A tryptophan in a loop, flanked by a glycine and a phenylalanine, was the landmark of this site on a four-helix bundle protein from Bacteroidota. Around it lay a second loop, several helical leucines and a scattering of charged side chains. The binder was an antibody Fv.

Target sequence: MERDLKGRTKKFALSIINLVELLPNTISGRAIANQLIRCGTSVAANYRAATRSRSDKEFVAKIGIVIEEADESEFWLEMIQEKGWFDVSLLKQEANELIAIFVSIVKKMKLK

Starting Fv: VH: QVQLVQSGAEVKKPGSSVKVSCKASGGTLTKYNVHWVRQAPGQGLEYLGYILMKEDYSNYNEKFKGRVTITADKSTSTAYMELSSLRSEDTAVYYCARSGNITMGGKDDYWGQGTMVTVSS VL: DVVMTQSPLSLPVTLGQPASISCRSSQSLEFFPGANLLYWFQQRPGQSPRRLIYKASNRDSGVPDRFSGSGSGTDFTLKISRVEAEDVGVYYCMQANKQPLTFGQGTKLEIK

The two are predicted to dock like this:
């Protein structure tokens, strides 16, 4: 793999952690922060777990989880953008790129 | 064309309070964030805090916590900044600025003309 | 608070010559890789501040292309390729990585 996906997903998670600390301390700000920190950091954690898989089937299943967590992260980033709290366009783009990469990996693994 | 119009200049005694208003002309404040910044004579810019107009939620620079209150009246599309227990050091031009985000880095950002507040005995 | 340090504080320039203003932050302003939350404002004599540059290097609409911003991390520069009479005023950098938003001391640009 040309990309360092462990490093890339870790940087994504750290960016999510930085972002949630800046969100407004309102009911919706706290709710979104709690959801986003869980799913955003899970992208990195589940990818790390996937790299230790014992079989291709186990790897594909764990990458499926990574895809779901990245997709949920993108949703909460969209909500932050729509609220006008912070410009998260680059971070939202990164979530979309990560989804595309992991979907491609799953497709290639299934063609084996 | 959008303009932010602030209330007129004020002269205040130490220990009193001042309340500055900020209202959009040719537009609205209600879907934006409003920031407050001051500039003492011959000095630089100092940030006071912001209000999310929609949520009616304010965040303050901790240096002014307890003395500054930032509020909104959504029915009139007006933001207010009140500074209490005034000191001579509070003599400054007070600006409001509208932004689409809490970083003052949004699109369609505008500044008010400034309100001179003079604190003298 | 994040401390912003500008240099020079006074900048006399001959008309038509380039000008360069430095801004240094006490902490990295890289919020997300490739996204530095550093802004430049111009305050002409007797006027309110006006934003020139957002996110270190992006010109605002209506800002002449003789203005450019560069830098990342902790070191940033505003350049004016050919100074015009209308450029007289005070220039401020501002960080938005952490609340409270903080400004540099200002650089007073004057024509010799």
């Amino acid at each position: 793999m040309e990309r360092d996906l462990k490093g890339r997903t870790k940087k994504f998670a750290l960016s999510i952690i930085n972002l949630v600390e800046l969100l407004p301390n309102t009911i919706s700000g706290r709710a979104i922060a709690n959801q986003l920190i869980r799913c955003g950091t899970s992208v990195a954690a589940n990818y790390r777990a996937a790299t230790r898989s014992r079989s291709d089937k186990e790897f594909v299943a764990k990458i499926g989880i990574v895809i779901e967590e990245a997709d949920e992260s993108e949703f909460w980033l969209e909500m932050i953008q729509e609220k006008g709290w912070f410009d998260v366009s680059l971070l939202k783009q990164e979530a979309n790129e990560l989804i595309a990469i992991f979907v491609s990996i799953v497709k290639k693994m299934k063609l084996k | 064309q959008v303009q932010l119009v602030q209330s007129g200049a004020e002269v205040k005694k130490p220990g009193s309070s001042v309340k500055v208003s900020c209202k959009a002309s040719g537009g609205t404040l209600t879907k934006y964030n409003v920031h407050w910044v001051r500039q003492a004579p011959g000095q630089g810019l100092e940030y006071l805090g912001y209000i999310l107009m929609k949520e009616d939620y304010s965040n303050y620079n901790e240096k002014f916590k307890g003395r500054v209150t930032i509020t909104a009246d959504k029915s009139t599309s007006t933001a207010y900044m009140e500074l209490s227990s005034l000191r001579s050091e509070d003599t400054a031009v007070y600006y409001c600025a509208r932004s689409g985000n809490i970083t003052m880095g949004g699109k369609d950002d505008y500044w008010g003309q400034g309100t001179m507040v003079t604190v003298s005995s | 608070d994040v401390v912003m340090t500008q240099s020079p504080l006074s900048l006399p320039v001959t008309l038509g010559q380039p000008a360069s203003i430095s801004c240094r932050s006490s902490q990295s302003l890289e919020f997300f890789p490739g996204a530095n939350l550093l802004y430049w404002f111009q305050q002409r004599p007797g006027q309110s501040p006006r934003r020139l540059i957002y996110k270190a290097s992006n010109r605002d609409s209506g800002v002449p292309d003789r203005f450019s911003g560069s830098g990342s991390g902790t070191d940033f520069t505003l350049k004016i390729s050919r100074v015009e009479a209308e450029d007289v005023g005070v220039y401020y950098c501002m960080q938005a990585n952490k609340q409270p938003l903080t400004f540099g001391q200002g650089t007073k640009l004057e024509i010799k």

Every structure and every change in binding described here came from a computational model, and none was measured. Numbering runs sequentially along each chain rather than by an antibody scheme. Binder residues carry VH or VL, and the rest belong to the target. Each mutant was built on and compared with the reference, meaning the best design up to that point.

With VL A35→L, in CDR-L1, affinity for the target was expected to stay about level. The alanine had only grazed target L90, and the leucine found no lasting partner. Extra hydrophobic surface generally pays when it is buried, and this side chain apparently was not. The starting Fv remained the reference.

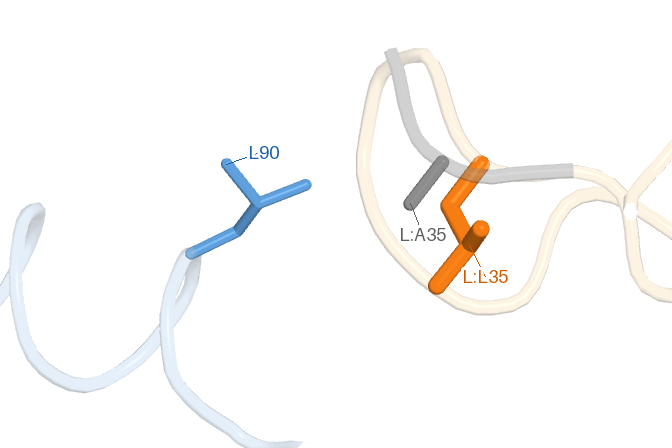
VL A35→L beside target L90, with the old side chain in gray, the new one in orange and the target in blue. Dashes in these pictures mark polar contacts in a single prediction; some don't hold up in repeat predictions, and the text doesn't count them.

VL P33→F, in the same loop, was scored as detrimental to predicted binding. The proline had lightly touched target K11 and S15, whereas the phenylalanine mutant could not be placed reliably on the target. Proline restricts the backbone, so a looser loop may have been responsible, as may the bulk of the new ring. The proline stayed.

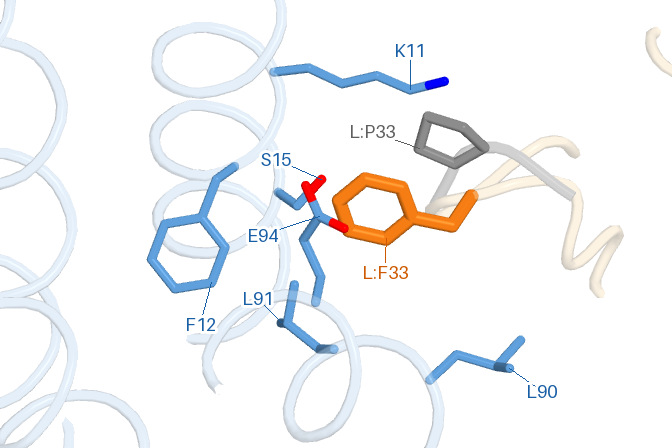
VL P33→F with target K11, F12, S15, L90, L91 and E94.

Set against the reference, VH G100→H in CDR-H3 ranked lower for predicted binding. The glycine had just brushed target G84, and with histidine the model settled on no trustworthy complex. Contacts therefore explained little, although glycine allows tight spaces and backbone angles that larger residues tolerate poorly. The mutation was dropped.

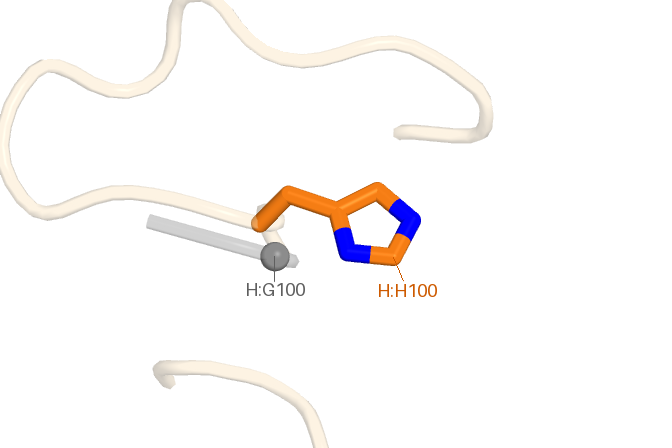
VH G100→H, with no target residue near enough to be drawn.

The calculations indicated that VH E55→W, in CDR-H2, disfavored complex formation. The glutamate had formed a salt bridge with target K83, and the mutant's position on the target was uncertain. An indole offers ample surface but no negative charge, so losing the ion pair was a plausible cause. The glutamate was retained.

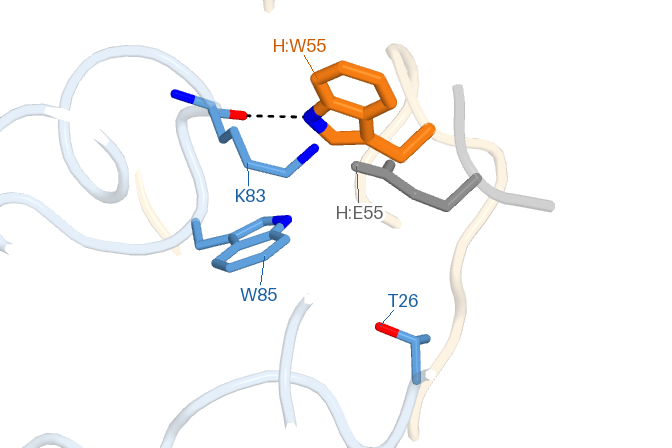
VH E55→W near target T26, K83 and W85.

With VL Q99→L, in CDR-L3, affinity was predicted to increase. The glutamine had made no consistent contact, but the leucine rested against target L22, and VH I102 now reached that residue too. Replacing a polar amide with a hydrocarbon probably let both chains close around the target leucine. This mutant became the reference.

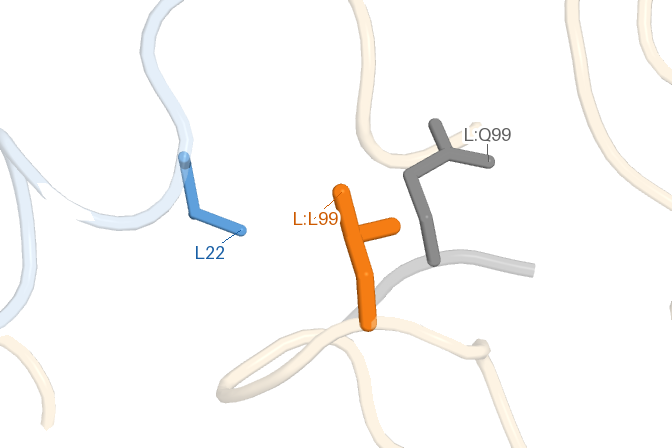
VL Q99→L beside target L22.

The computed verdict on VH I102→V, in CDR-H3, was that it made little difference. The isoleucine had leaned on target L22. The shorter valine gave up that contact and showed a backbone-to-backbone hydrogen bond with target W85, as isoleucine had in the starting Fv. Meanwhile VH T103 came against L22, perhaps compensating for the missing carbon. The reference kept its isoleucine.

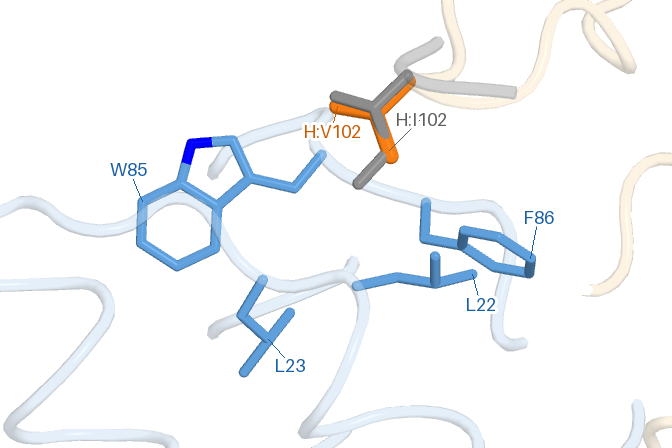
VH I102→V among target L22, L23, W85 and F86.

Compared with the reference, VH E55→Q ranked far lower for predicted binding. In this reference the glutamate both paired with target K83 and hydrogen-bonded to W85, while the glutamine mutant yielded no dependable arrangement. Glutamine has nearly the same size and can still form hydrogen bonds, so the result pointed to the charge itself. It was not carried forward.

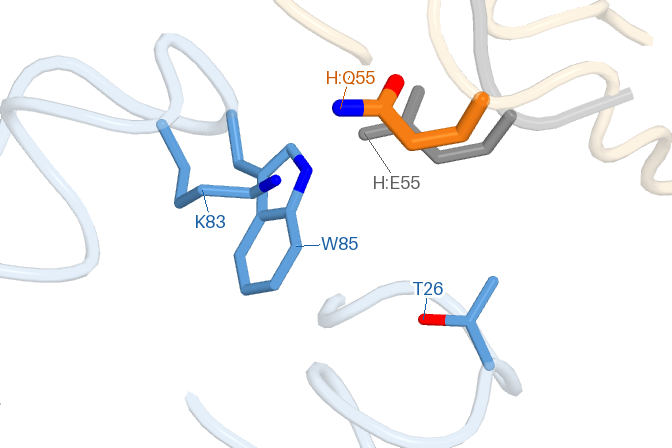
VH E55→Q near target T26, K83 and W85.

According to the calculations, VH T103→M in CDR-H3 worked against complex formation. Threonine and methionine both lay against target F86, but in the mutant the neighboring VH I102 moved from target L22 to P24. The longer side chain seemed to disturb the packing around L22 without gaining a new partner of its own. The threonine stayed.

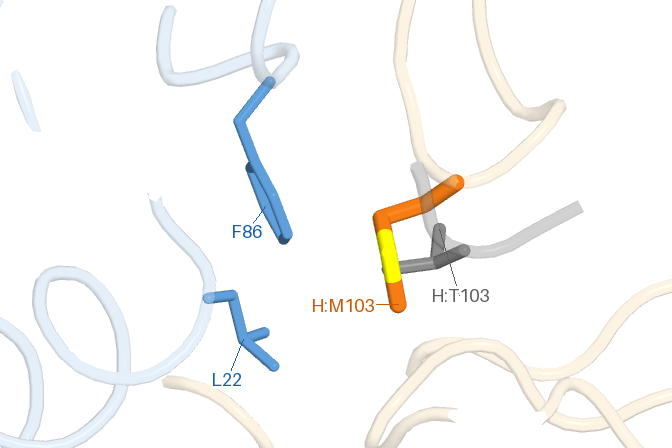
VH T103→M with target L22 and F86.

With VL F31→Q, in CDR-L1, affinity was expected to fall sharply. The phenylalanine had nestled among target N18, L19, L22 and F86, with backbone hydrogen bonds to S15 and N18. No convincing complex emerged with glutamine. A flexible polar amide was presumably a poor substitute for a flat ring on this largely hydrophobic patch, and the reference was unchanged.

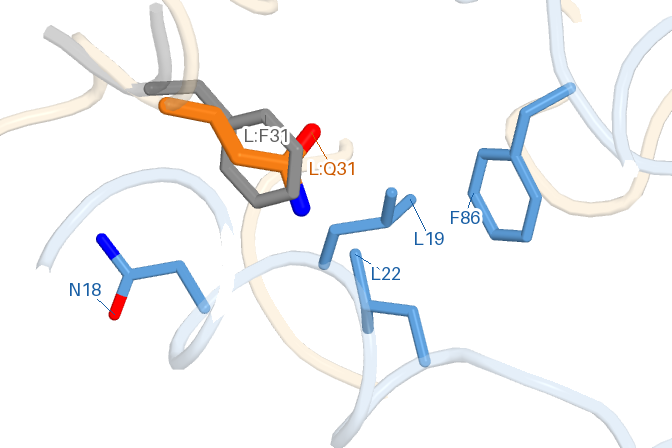
VL F31→Q among target N18, L19, L22 and F86.

The model judged VH E55→R strongly detrimental. The glutamate's bonds to target K83 and W85 gave way to a complex too uncertain to interpret. Arginine would bring a positive charge toward the lysine, but neutral glutamine had also fared very badly, so repulsion was not needed as an explanation. What tryptophan, glutamine and arginine shared was the absence of a carboxylate. Glutamate was kept again.

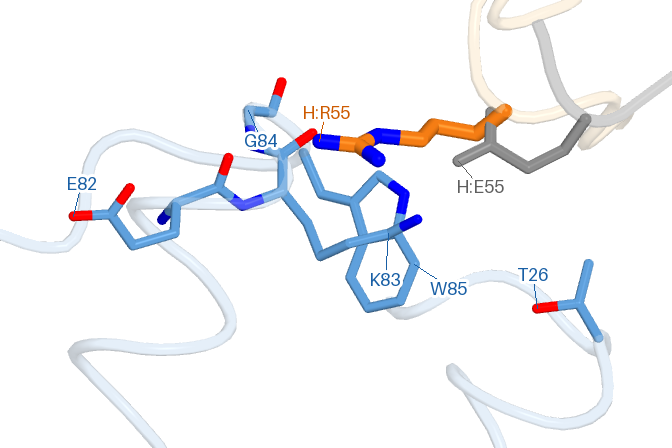
VH E55→R, laid onto the earlier design's pose, with target T26, E82, K83, G84 and W85.

Benchmarked against the reference, VH L52→E in CDR-H2 ranked lower for modelled binding. The leucine had covered target P24. The new glutamate instead hydrogen-bonded to target W85, while VH E55 lost its own bond to that residue. In effect a hydrogen bond changed hands and a nonpolar contact disappeared, which probably accounted for the decline. The leucine remained.

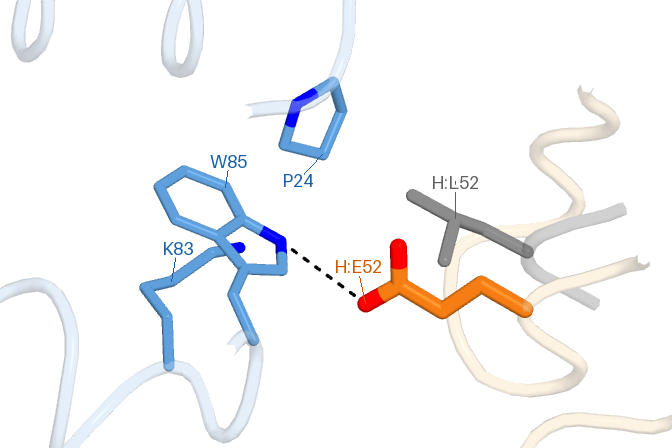
VH L52→E with target P24, K83 and W85.

The calculations indicated that VH Y50→T, also in CDR-H2, made complex formation less favorable. The tyrosine had only skimmed target L22 and P24, and the threonine held no regular contact. Elsewhere VH T103 gained target L22, and VL F32 lost S15. Those shifts suggested that the ring helped support the surrounding loops despite touching the target so lightly. The mutation was set aside.

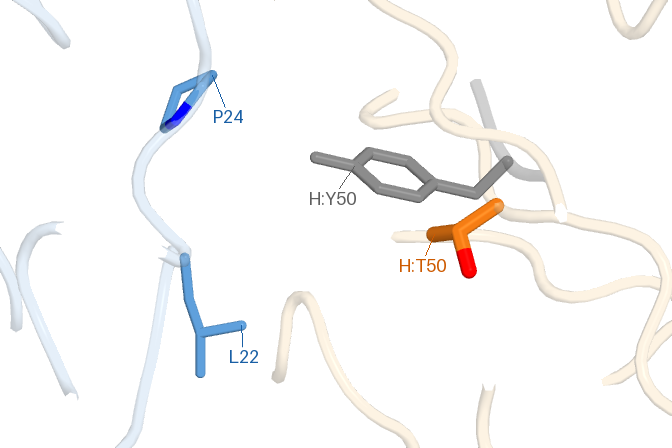
VH Y50→T near target L22 and P24.

With VH N33→F, in CDR-H1, affinity was predicted to rise. The asparagine had hydrogen-bonded to the backbone of target G84 in the starting Fv, but had no persistent contact in the current reference. The phenylalanine settled against target W85, and VH E55 also came to lie against that residue, although VL F32 lost its contact with S15. An aromatic ring likely covered the indole better than a small amide could. This mutant, VH N33→F / VL Q99→L, became the reference.

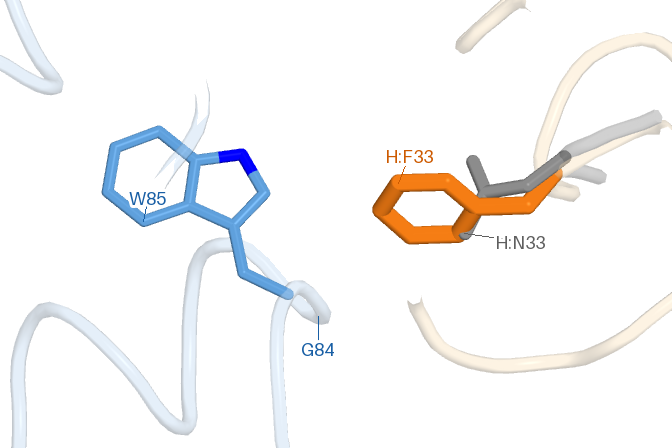
VH N33→F beside target G84 and W85.

VL N97→M, in CDR-L3, was scored as beneficial to predicted binding. The asparagine had scarcely reached target L22, whereas the methionine lay against N18. A polar target residue can still offer a surface for packing, and the longer, flexible side chain may simply have fitted that surface better. The mutation was carried forward.

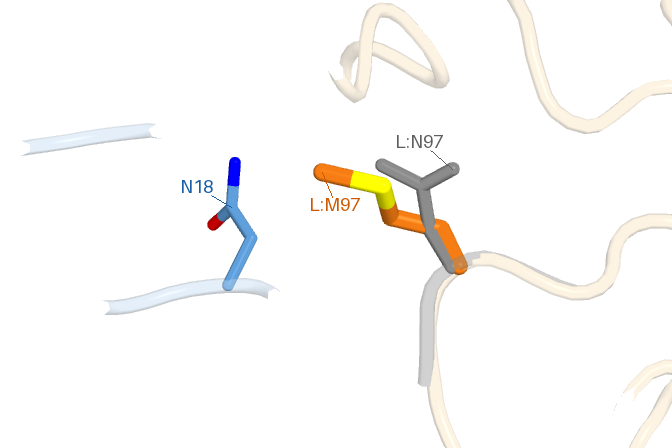
VL N97→M beside target N18.

The best design of the series thus carried VH N33→F / VL N97→M / VL Q99→L, and it ranked far above the starting Fv for predicted binding, with a confidently modelled interface.

Final Fv: VH: QVQLVQSGAEVKKPGSSVKVSCKASGGTLTKYFVHWVRQAPGQGLEYLGYILMKEDYSNYNEKFKGRVTITADKSTSTAYMELSSLRSEDTAVYYCARSGNITMGGKDDYWGQGTMVTVSS VL: DVVMTQSPLSLPVTLGQPASISCRSSQSLEFFPGANLLYWFQQRPGQSPRRLIYKASNRDSGVPDRFSGSGSGTDFTLKISRVEAEDVGVYYCMQAMKLPLTFGQGTKLEIK

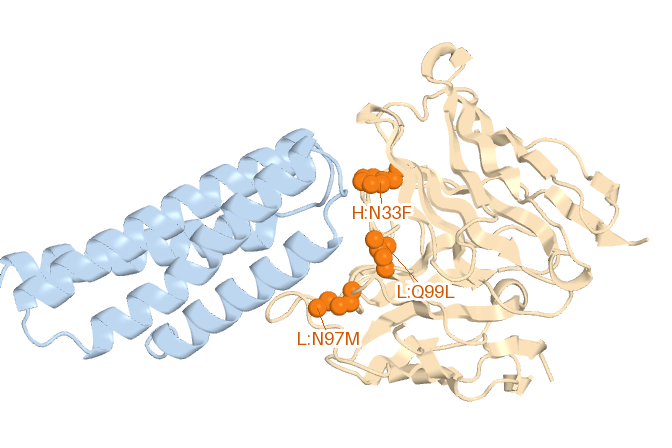
The whole final complex, with the target in pale blue, the binder in pale orange and the side chains that differ from the start as orange spheres.

Taken together, the predictions favored nonpolar cover for the target surface formed by N18, L19, L22 and F86: an aromatic ring at VL 31, leucine at VL 99 and methionine at VL 97. Beside them, VH 102 accepted isoleucine or valine, and VH 103 did better with threonine than methionine. At the target's loops, they favored phenylalanine at VH 33 against W85, leucine at VH 52 near P24, and especially a negatively charged glutamate at VH 55, bridging K83 and W85. VH Y57 lay along target P24 to T26 and VL K55 paired with D87, although neither position was varied.

The predictions argued most strongly against neutralizing or reversing the charge at VH 55 and against trading the VL 31 ring for a polar amide. They also favored leaving VL P33, VH G100 and VH Y50 in place, so light contact did not mean that a position was free to change. Added hydrophobic bulk was favored where it replaced a poorly engaged polar side chain and reached a new partner on the target.